The target is the signal recognition particle 19 kDa protein from Tylenchina.

Target sequence: MAANAKHSEVSRWICIYPLYINSEKKLENGRRIPKDKAVKNPTAQEIYDVLVHHGLKCEIQPKVMHPREPDREPGFVGRVKVQLRNDDGSFVNEKFKNRKSLLFLAAEFIPKLKSRQDGPSASSTQAGNAAKSKKNKKR

Starting minibinder sequence: DYEENKEIVKEMLKEDPDNVETNIVSDAESEEDGKEIAERIKKDFPELEVLGVTPEEEGENPDNPEAWIKFRNKEAAKRKKLSQ

The predicted pose of the binder on its target:
Amino acid sequence: MAANAKHSEVSRWICIYPLYINSEKKLENGRRIPKDKAVKNPTAQEIYDVLVHHGLKCEIQPKVMHPREPDREPGFVGRVKVQLRNDDGSFVNEKFKNRKSLLFLAAEFIPKLKSRQDGPSASSTQAGNAAKSKKNKKR
Amino acid sequence: DYEENKEIVKEMLKEDPDNVETNIVSDAESEEDGKEIAERIKKDFPELEVLGVTPEEEGENPDNPEAWIKFRNKEAAKRKKLSQ
Repeated sequence: MAANAKHSEVSRWICIYPLYINSEKKLENGRRIPKDKAVKNPTAQEIYDVLVHHGLKCEIQPKVMHPREPDREPGFVGRVKVQLRNDDGSFVNEKFKNRKSLLFLAAEFIPKLKSRQDGPSASSTQAGNAAKSKKNKKR
Repeated sequence: DYEENKEIVKEMLKEDPDNVETNIVSDAESEEDGKEIAERIKKDFPELEVLGVTPEEEGENPDNPEAWIKFRNKEAAKRKKLSQ
């Protein structure tokens, strides 16, 4: 009984993995929202940024993977811990009462992050061009 | 909300129409709630047989545990047998 953590303790926060909202992953493998509402290859950092911007208390745990995530690529590693309730039991934000509402929030706003608006295309293009120069198709 | 679970099941069937065994993670708040959702799914999707309900990752969310609901798709099984 005294072993129960308070809502404000990170061990009691909910977990959100990139897998949950990744449009490139199947529902069978753990995606939790419809594909047409999901985001292509989200990262834990992007999820964190959206949730914090909307006033939620979050922590990134960058080395944790969902047990059912089969893809071990570094971009799929990590999770976000999120506090839903204050210690008195009230919700930190009355708009977000469960994991699903946070998933839709992240999925809606990740495409709107500055890193995604010009960054994913421009960053990918610039990095891709540099990688193409390094790669030079010598494989 | 069951309606959201219903839409997810529809999408699962669309994504993996040929998988004889498949699953979703329920947005249920407990294993018992997940079992209730599974019973409603059986009524709305008679082509699916519920194989089991298991907890999602004990300890990951002590206040809001979720459940894997595992299905057998009887229509996919029929199609696989006919294609042999």

All structures and binding outcomes here are computed predictions, not laboratory measurements.

Problem: The binder's T54, in strand 2, makes no consistent contact with the target. Say whether T54R raises predicted binding.

Solution: It doesn't; it lowers it. The candidate cannot be placed reliably on the target, so no contacts explain the decline. One possibility is that arginine repels the target's nearby R68.

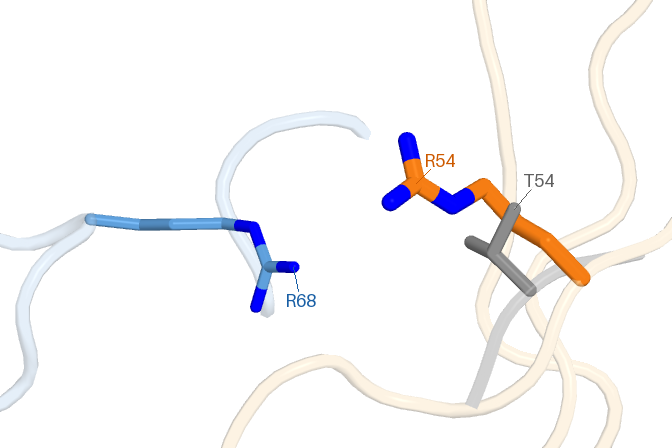
T54R near target R68, with the old side chain gray, the new one orange and target residues blue. In every panel, a dashed line is a polar contact in that particular model; the text goes by what most predictions agree on, which may be fewer bonds.

Problem: In helix 1, binder E15 forms a salt bridge with target R31, rests against target L27 and hydrogen-bonds to that leucine's backbone. Quick sanity check on E15I: gain, loss, or wash?

Solution: A large predicted loss, with no dependable binding pose. Isoleucine can supply neither the charge nor the side-chain hydrogen bond, which suggests that these polar contacts help anchor the helix.

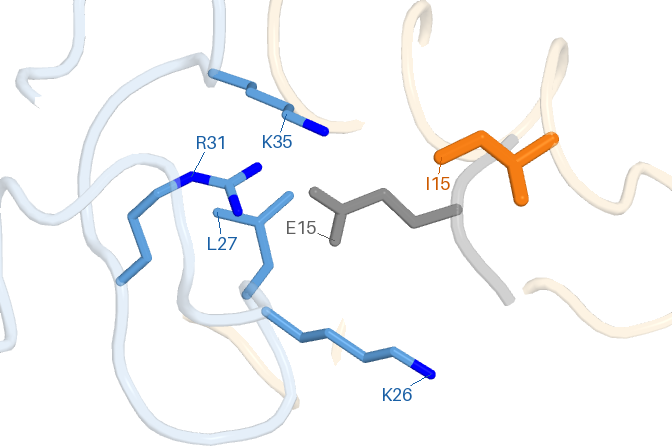
E15I overlaid on the earlier pose, with target K26, L27, R31 and K35.

Problem: Binder I8, in helix 1, nestles against target L27, I33 and P34. Is the I8E candidate predicted to bind more strongly?

Solution: No, it is predicted to bind more weakly, and its placement is uncertain. Burying a charge against three nonpolar residues is probably costly.

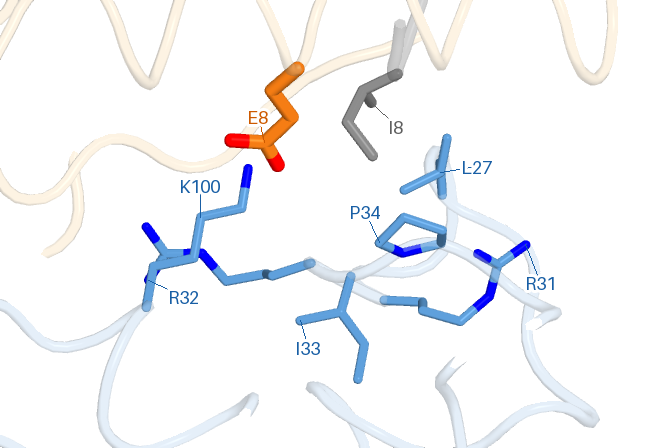
I8E among target L27, R31, R32, I33, P34 and K100.

Problem: Binder N23, in strand 1, only grazes target L27 and E28. If we introduce N23Q, should we expect the binder to improve?

Solution: Yes, improvement is expected, and N23Q is kept. Q23 lies against target E28 and hydrogen-bonds to its backbone, probably because an extra methylene brings the amide within reach. This apparently outweighs a lost salt bridge between binder D27 and target K100.

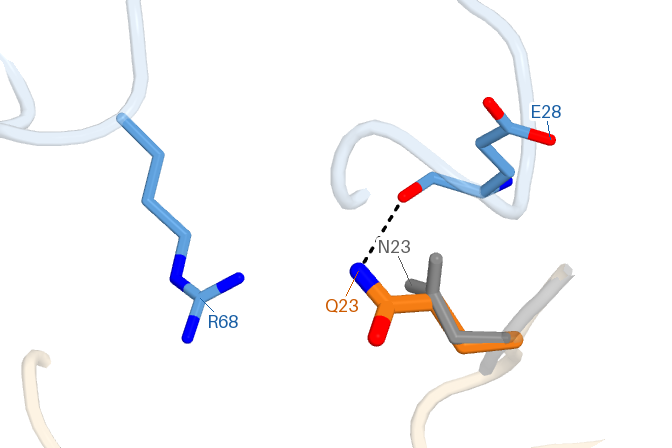
N23Q beside target E28 and R68.

Problem: In a binder loop, E57 and D63 form salt bridges with target R68 and R12, respectively, while G59 brushes target R99. Say whether E57W, G59F and D63F together raise predicted binding.

Solution: They don't; they lower it sharply, and no reliable pose emerges. Removing two salt bridges and crowding the loop with aromatic rings could both hurt, but no single mutation can be blamed.

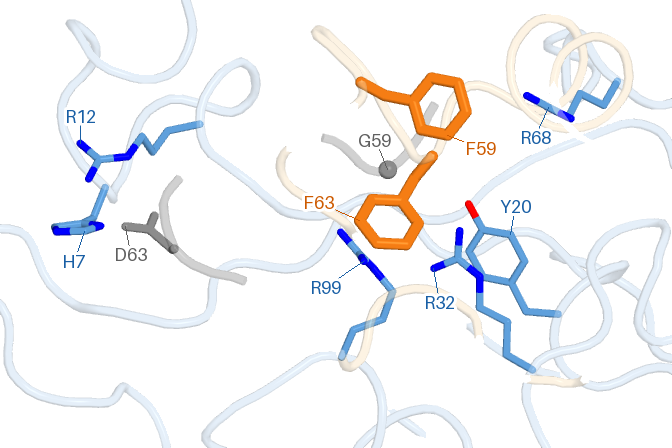
D63F and G59F overlaid on the earlier pose, with target H7, R12, Y20, R32, R68 and R99.

Problem: Binder E11, in helix 1, touches target L27, P34 and K35, pairs with R31 and hydrogen-bonds to the K35 backbone. The binder's loop residue D63 pairs with target R12, and its E66, in strand 3, with target R32 and R99. Quick sanity check on E11D, D63E and E66P together: gain, loss, or wash?

Solution: A predicted loss. D11 keeps the polar contacts, but E63 merely touches target A2, P66 forms no salt bridges, and binder N61 loses its hydrogen bonds to the target backbone at R12 and W13. A loosened loop and lost charge pairs are plausible causes.

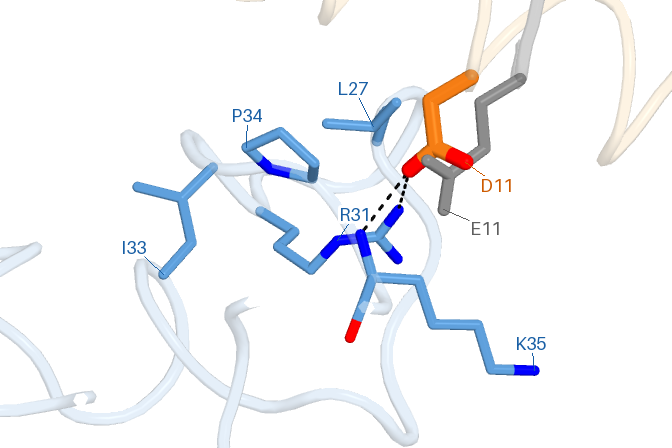
E11D with target L27, R31, I33, P34 and K35.

Problem: Binder I8 sits against target L27, I33 and P34, binder Q23 bonds to the backbone of target E28, and binder D63 pairs with target R12. Is a candidate with I8F, Q23Y and D63E predicted to bind more strongly?

Solution: No, predicted binding is far weaker, with no trustworthy pose. The rings may be too bulky for their sites, though the three effects cannot be separated.

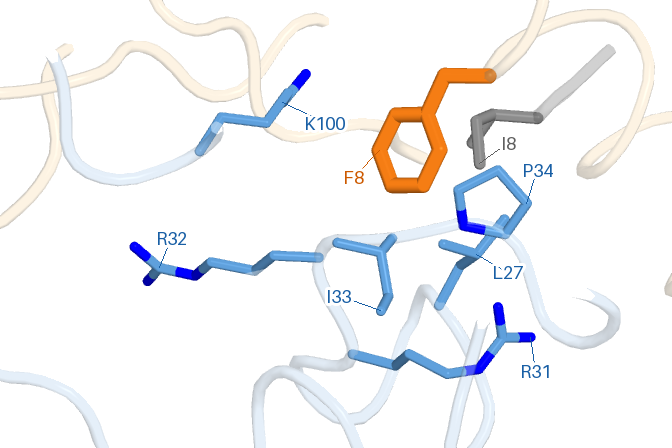
I8F among target L27, R31, R32, I33, P34 and K100.

Problem: Binder E15 holds target L27 and R31, binder I24 in strand 1 skims target L27, and binder E57 pairs with target R68. If we introduce E15N, I24F and E57F, should we expect improvement?

Solution: No, expect a decline. The binder shifts: N15 bonds to the backbone of target D36, both phenylalanines make scant contact, and I8 leaves its nonpolar patch for target K100 and F104. Losing two acidic anchors may let the binder slide.

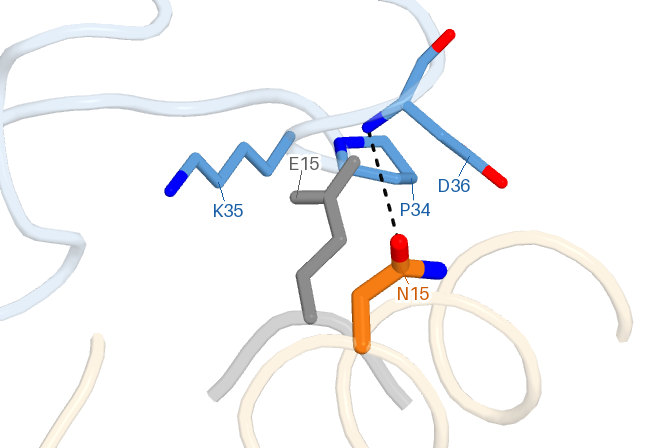
E15N with target P34, K35 and D36, the old binder overlaid on the new pose.

Problem: Binder I8 contacts the patch formed by target L27, I33 and P34. Say whether I8L raises predicted binding.

Solution: It does, and I8L joins N23Q in the best design so far. Leucine touches the same three residues, so the contacts alone don't explain the gain. Its branching may fit better, or its greater helix preference may steady helix 1.

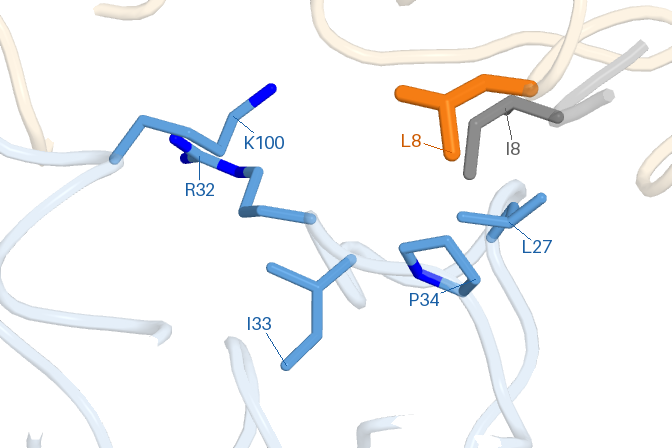
I8L among target L27, R32, I33, P34 and K100.

Problem: Binder S26, in strand 1, has no lasting contact with the target. Quick sanity check on S26V: gain, loss, or wash?

Solution: A predicted gain, so S26V is carried forward. Valine doesn't engage the target either, and a few contacts with target H7 and R99 disappear elsewhere. The benefit may be indirect, since valine favors strands.

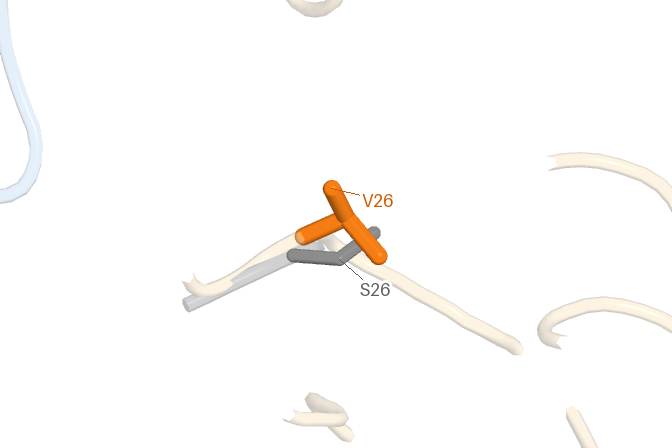
S26V, with no target residue close enough to draw.

Problem: Binder L8 meets target L27, I33 and P34, and binder E15 engages target K26, L27 and R31. The binder's loop residue E58 hydrogen-bonds to target Y17 and touches target H66 and P67. Is a candidate with L8Y, E15Y and E58L predicted to bind more strongly?

Solution: No, it is predicted to bind far more weakly and cannot be positioned with confidence. Crowding at position 8 and the missing charge at 15 are reasonable suspects, but neither is isolated here.

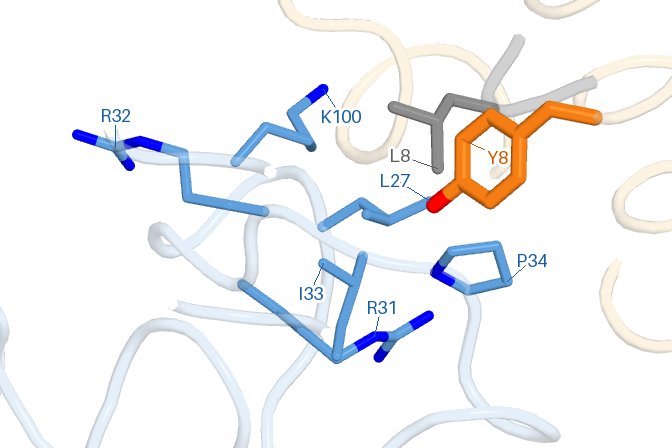
L8Y overlaid on the earlier pose, with target L27, R31, R32, I33, P34 and K100.

Problem: Binder E11 lies against target L27, P34 and K35, with a salt bridge to R31 and a hydrogen bond to the K35 backbone. If we introduce E11L, should we expect improvement?

Solution: No, expect a steep decline. L11 still touches target L27 and P34, but both polar links vanish, the pose shifts, and binder L8 loses much of its patch. The carboxylate probably holds the helix in register.

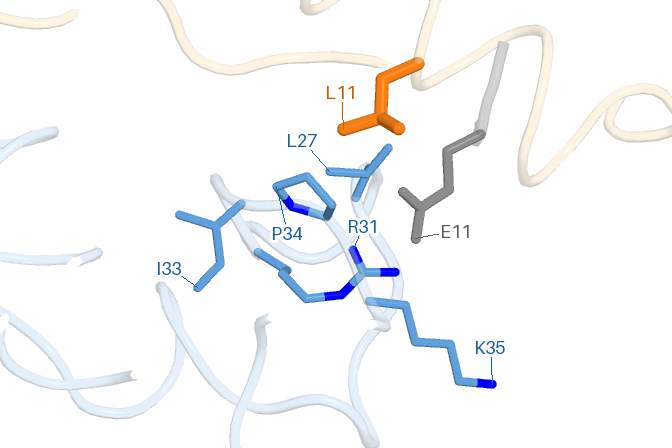
E11L with target L27, R31, I33, P34 and K35.

Problem: Binder L8 occupies the nonpolar patch, while the binder's loop residues N19 and E58 hydrogen-bond to target E28 and Y17, respectively. Say whether L8M, N19L and E58T together raise predicted binding.

Solution: They don't; they lower it greatly. M8 keeps the patch and adds target R32, but L19 hardly reaches target E28 and T58 has no stable partner. The lost hydrogen bonds may be responsible, though each mutation's share is unknown.

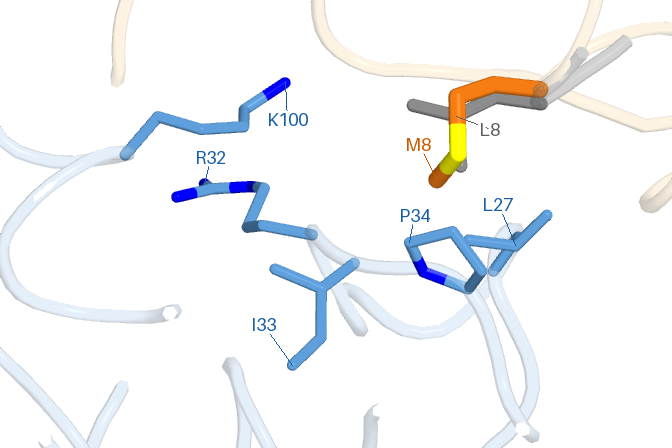
L8M among target L27, R32, I33, P34 and K100.

Problem: Binder M12, in helix 1, makes only glancing contact with target L27. Quick sanity check on M12W: gain, loss, or wash?

Solution: A large predicted loss. W12 does settle against target L27, but neighboring binder E11 loses its hold on target L27, R31 and the K35 backbone. The big ring seems to displace more valuable contacts than it adds.

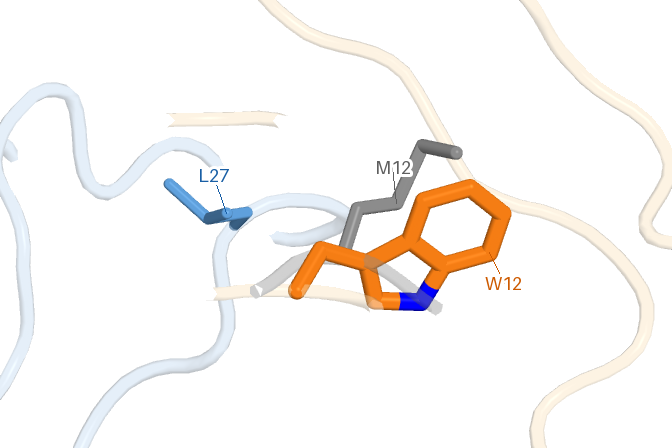
M12W beside target L27.

Problem: Binder E58 hydrogen-bonds to target Y17 and leans on target Y17, H66 and P67. Is a candidate with E58L alone predicted to bind more strongly?

Solution: No, predicted binding is comparable, and the mutation is not kept. L58 fits against target C15, Y17 and P67, while salt bridges elsewhere rearrange. Nonpolar contact may roughly repay the missing hydrogen bond.

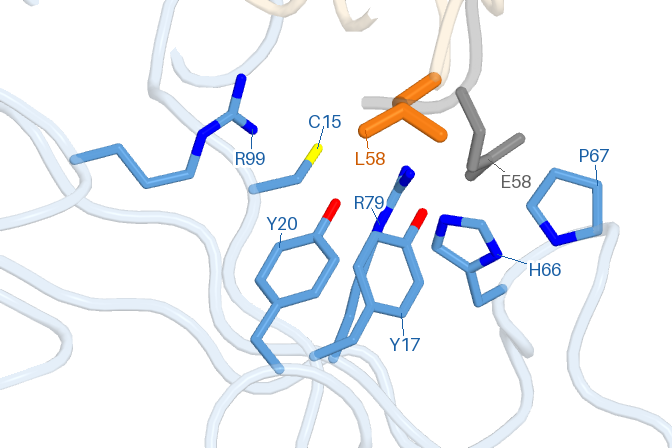
E58L with target C15, Y17, Y20, H66, P67, R79 and R99.

Problem: Binder V25, in strand 1, rests against target R32. If we introduce V25A, should we expect the binder to improve?

Solution: Yes, improvement is expected, and V25A is kept. Alanine still touches target R32, while binder N64 and W68 gain contact with target R99 and G30, respectively. A smaller side chain may let the sheet sit closer.

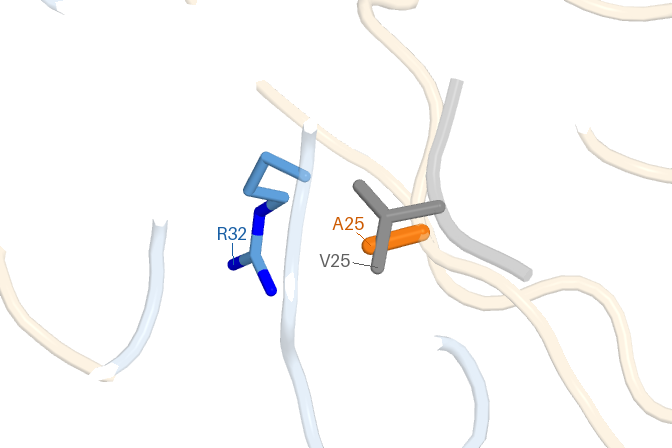
V25A beside target R32.

Problem: In the best design so far, E4 in helix 1 only brushes target K100 and F104. Say whether E4D raises predicted binding.

Solution: It doesn't; it lowers it. D4 still grazes target K100, and binder D27 gains a salt bridge to target R99, so the contacts don't account for the decline. Aspartate's poorer helix preference might.

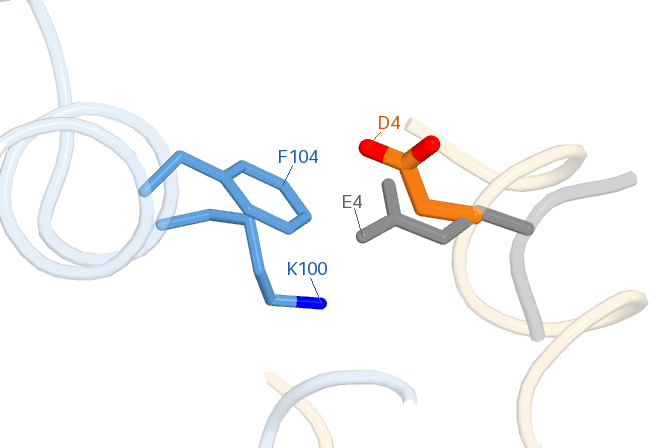
E4D near target K100 and F104.

Problem: Binder E4 lightly touches target K100 and F104, while binder P55 in strand 2 and E60 in the following loop have no regular target partners. Quick sanity check on E4D, P55L and E60D together: gain, loss, or wash?

Solution: A predicted gain, and all three are carried forward. D60 hydrogen-bonds to the backbone of target C15 and forms a salt bridge with target R99, whereas D4 and L55 make little or no contact. Binder A25 also gains a backbone hydrogen bond to target R32. The new links may help, as may freeing the strand of proline, but no one mutation can be credited.

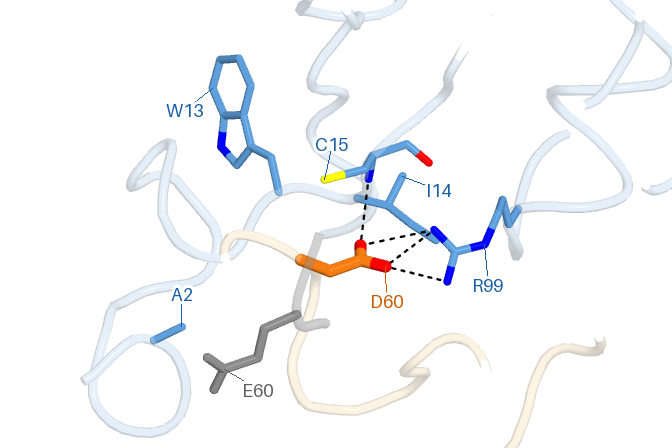
E60D with target A2, W13, I14, C15 and R99.

Problem: Binder A25 now hydrogen-bonds through its backbone to target R32. Is the A25V candidate predicted to bind more strongly?

Solution: No, it is predicted to bind more weakly, so alanine stays. Valine touches target G30 and R32 but loses the hydrogen bond, again suggesting that bulk here holds the strand away.

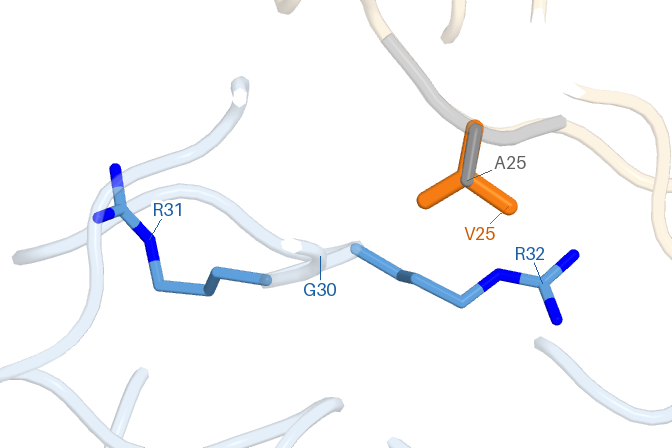
A25V beside target G30, R31 and R32.

The best design overall carries E4D, I8L, N23Q, V25A, S26V, P55L and E60D. It is predicted to bind far better than the starting design, with a confidently modelled interface.

Final sequence: DYEDNKELVKEMLKEDPDNVETQIAVDAESEEDGKEIAERIKKDFPELEVLGVTLEEEGDNPDNPEAWIKFRNKEAAKRKKLSQ

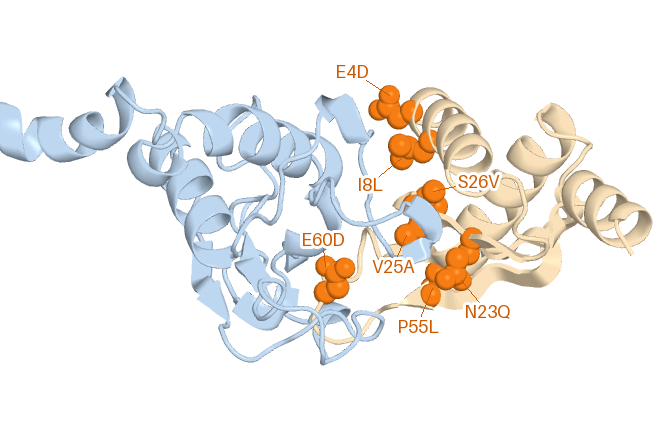
The final complex, with the target pale blue, the binder pale orange and side chains that differ from the start as orange spheres.

For this target, the predictions favor a small nonpolar contact supported by acidic anchors. In binder helix 1, that means leucine at 8 against target L27, I33 and P34, and glutamates at 11 and 15 to engage target R31 and the nearby backbone. In strand 1, they favor glutamine at 23 to reach target E28, a small alanine at 25 beside target R32, and valine at 26, possibly for the fold's sake. In the best model, binder D27, D60, D63 and E66 pair with the target's arginines R12, R32 and R99, while binder N19 and N61 add hydrogen bonds.

The predictions argue against nonpolar replacements at binder positions 11 and 15, an acid at 8, tryptophan at 12, extra bulk at 25 and arginine at 54. Aromatic rings at 8 or in the acidic loop also fare poorly, though they appear only alongside other mutations. E4D is unfavorable alone, so its presence in the best design is no reason to copy it.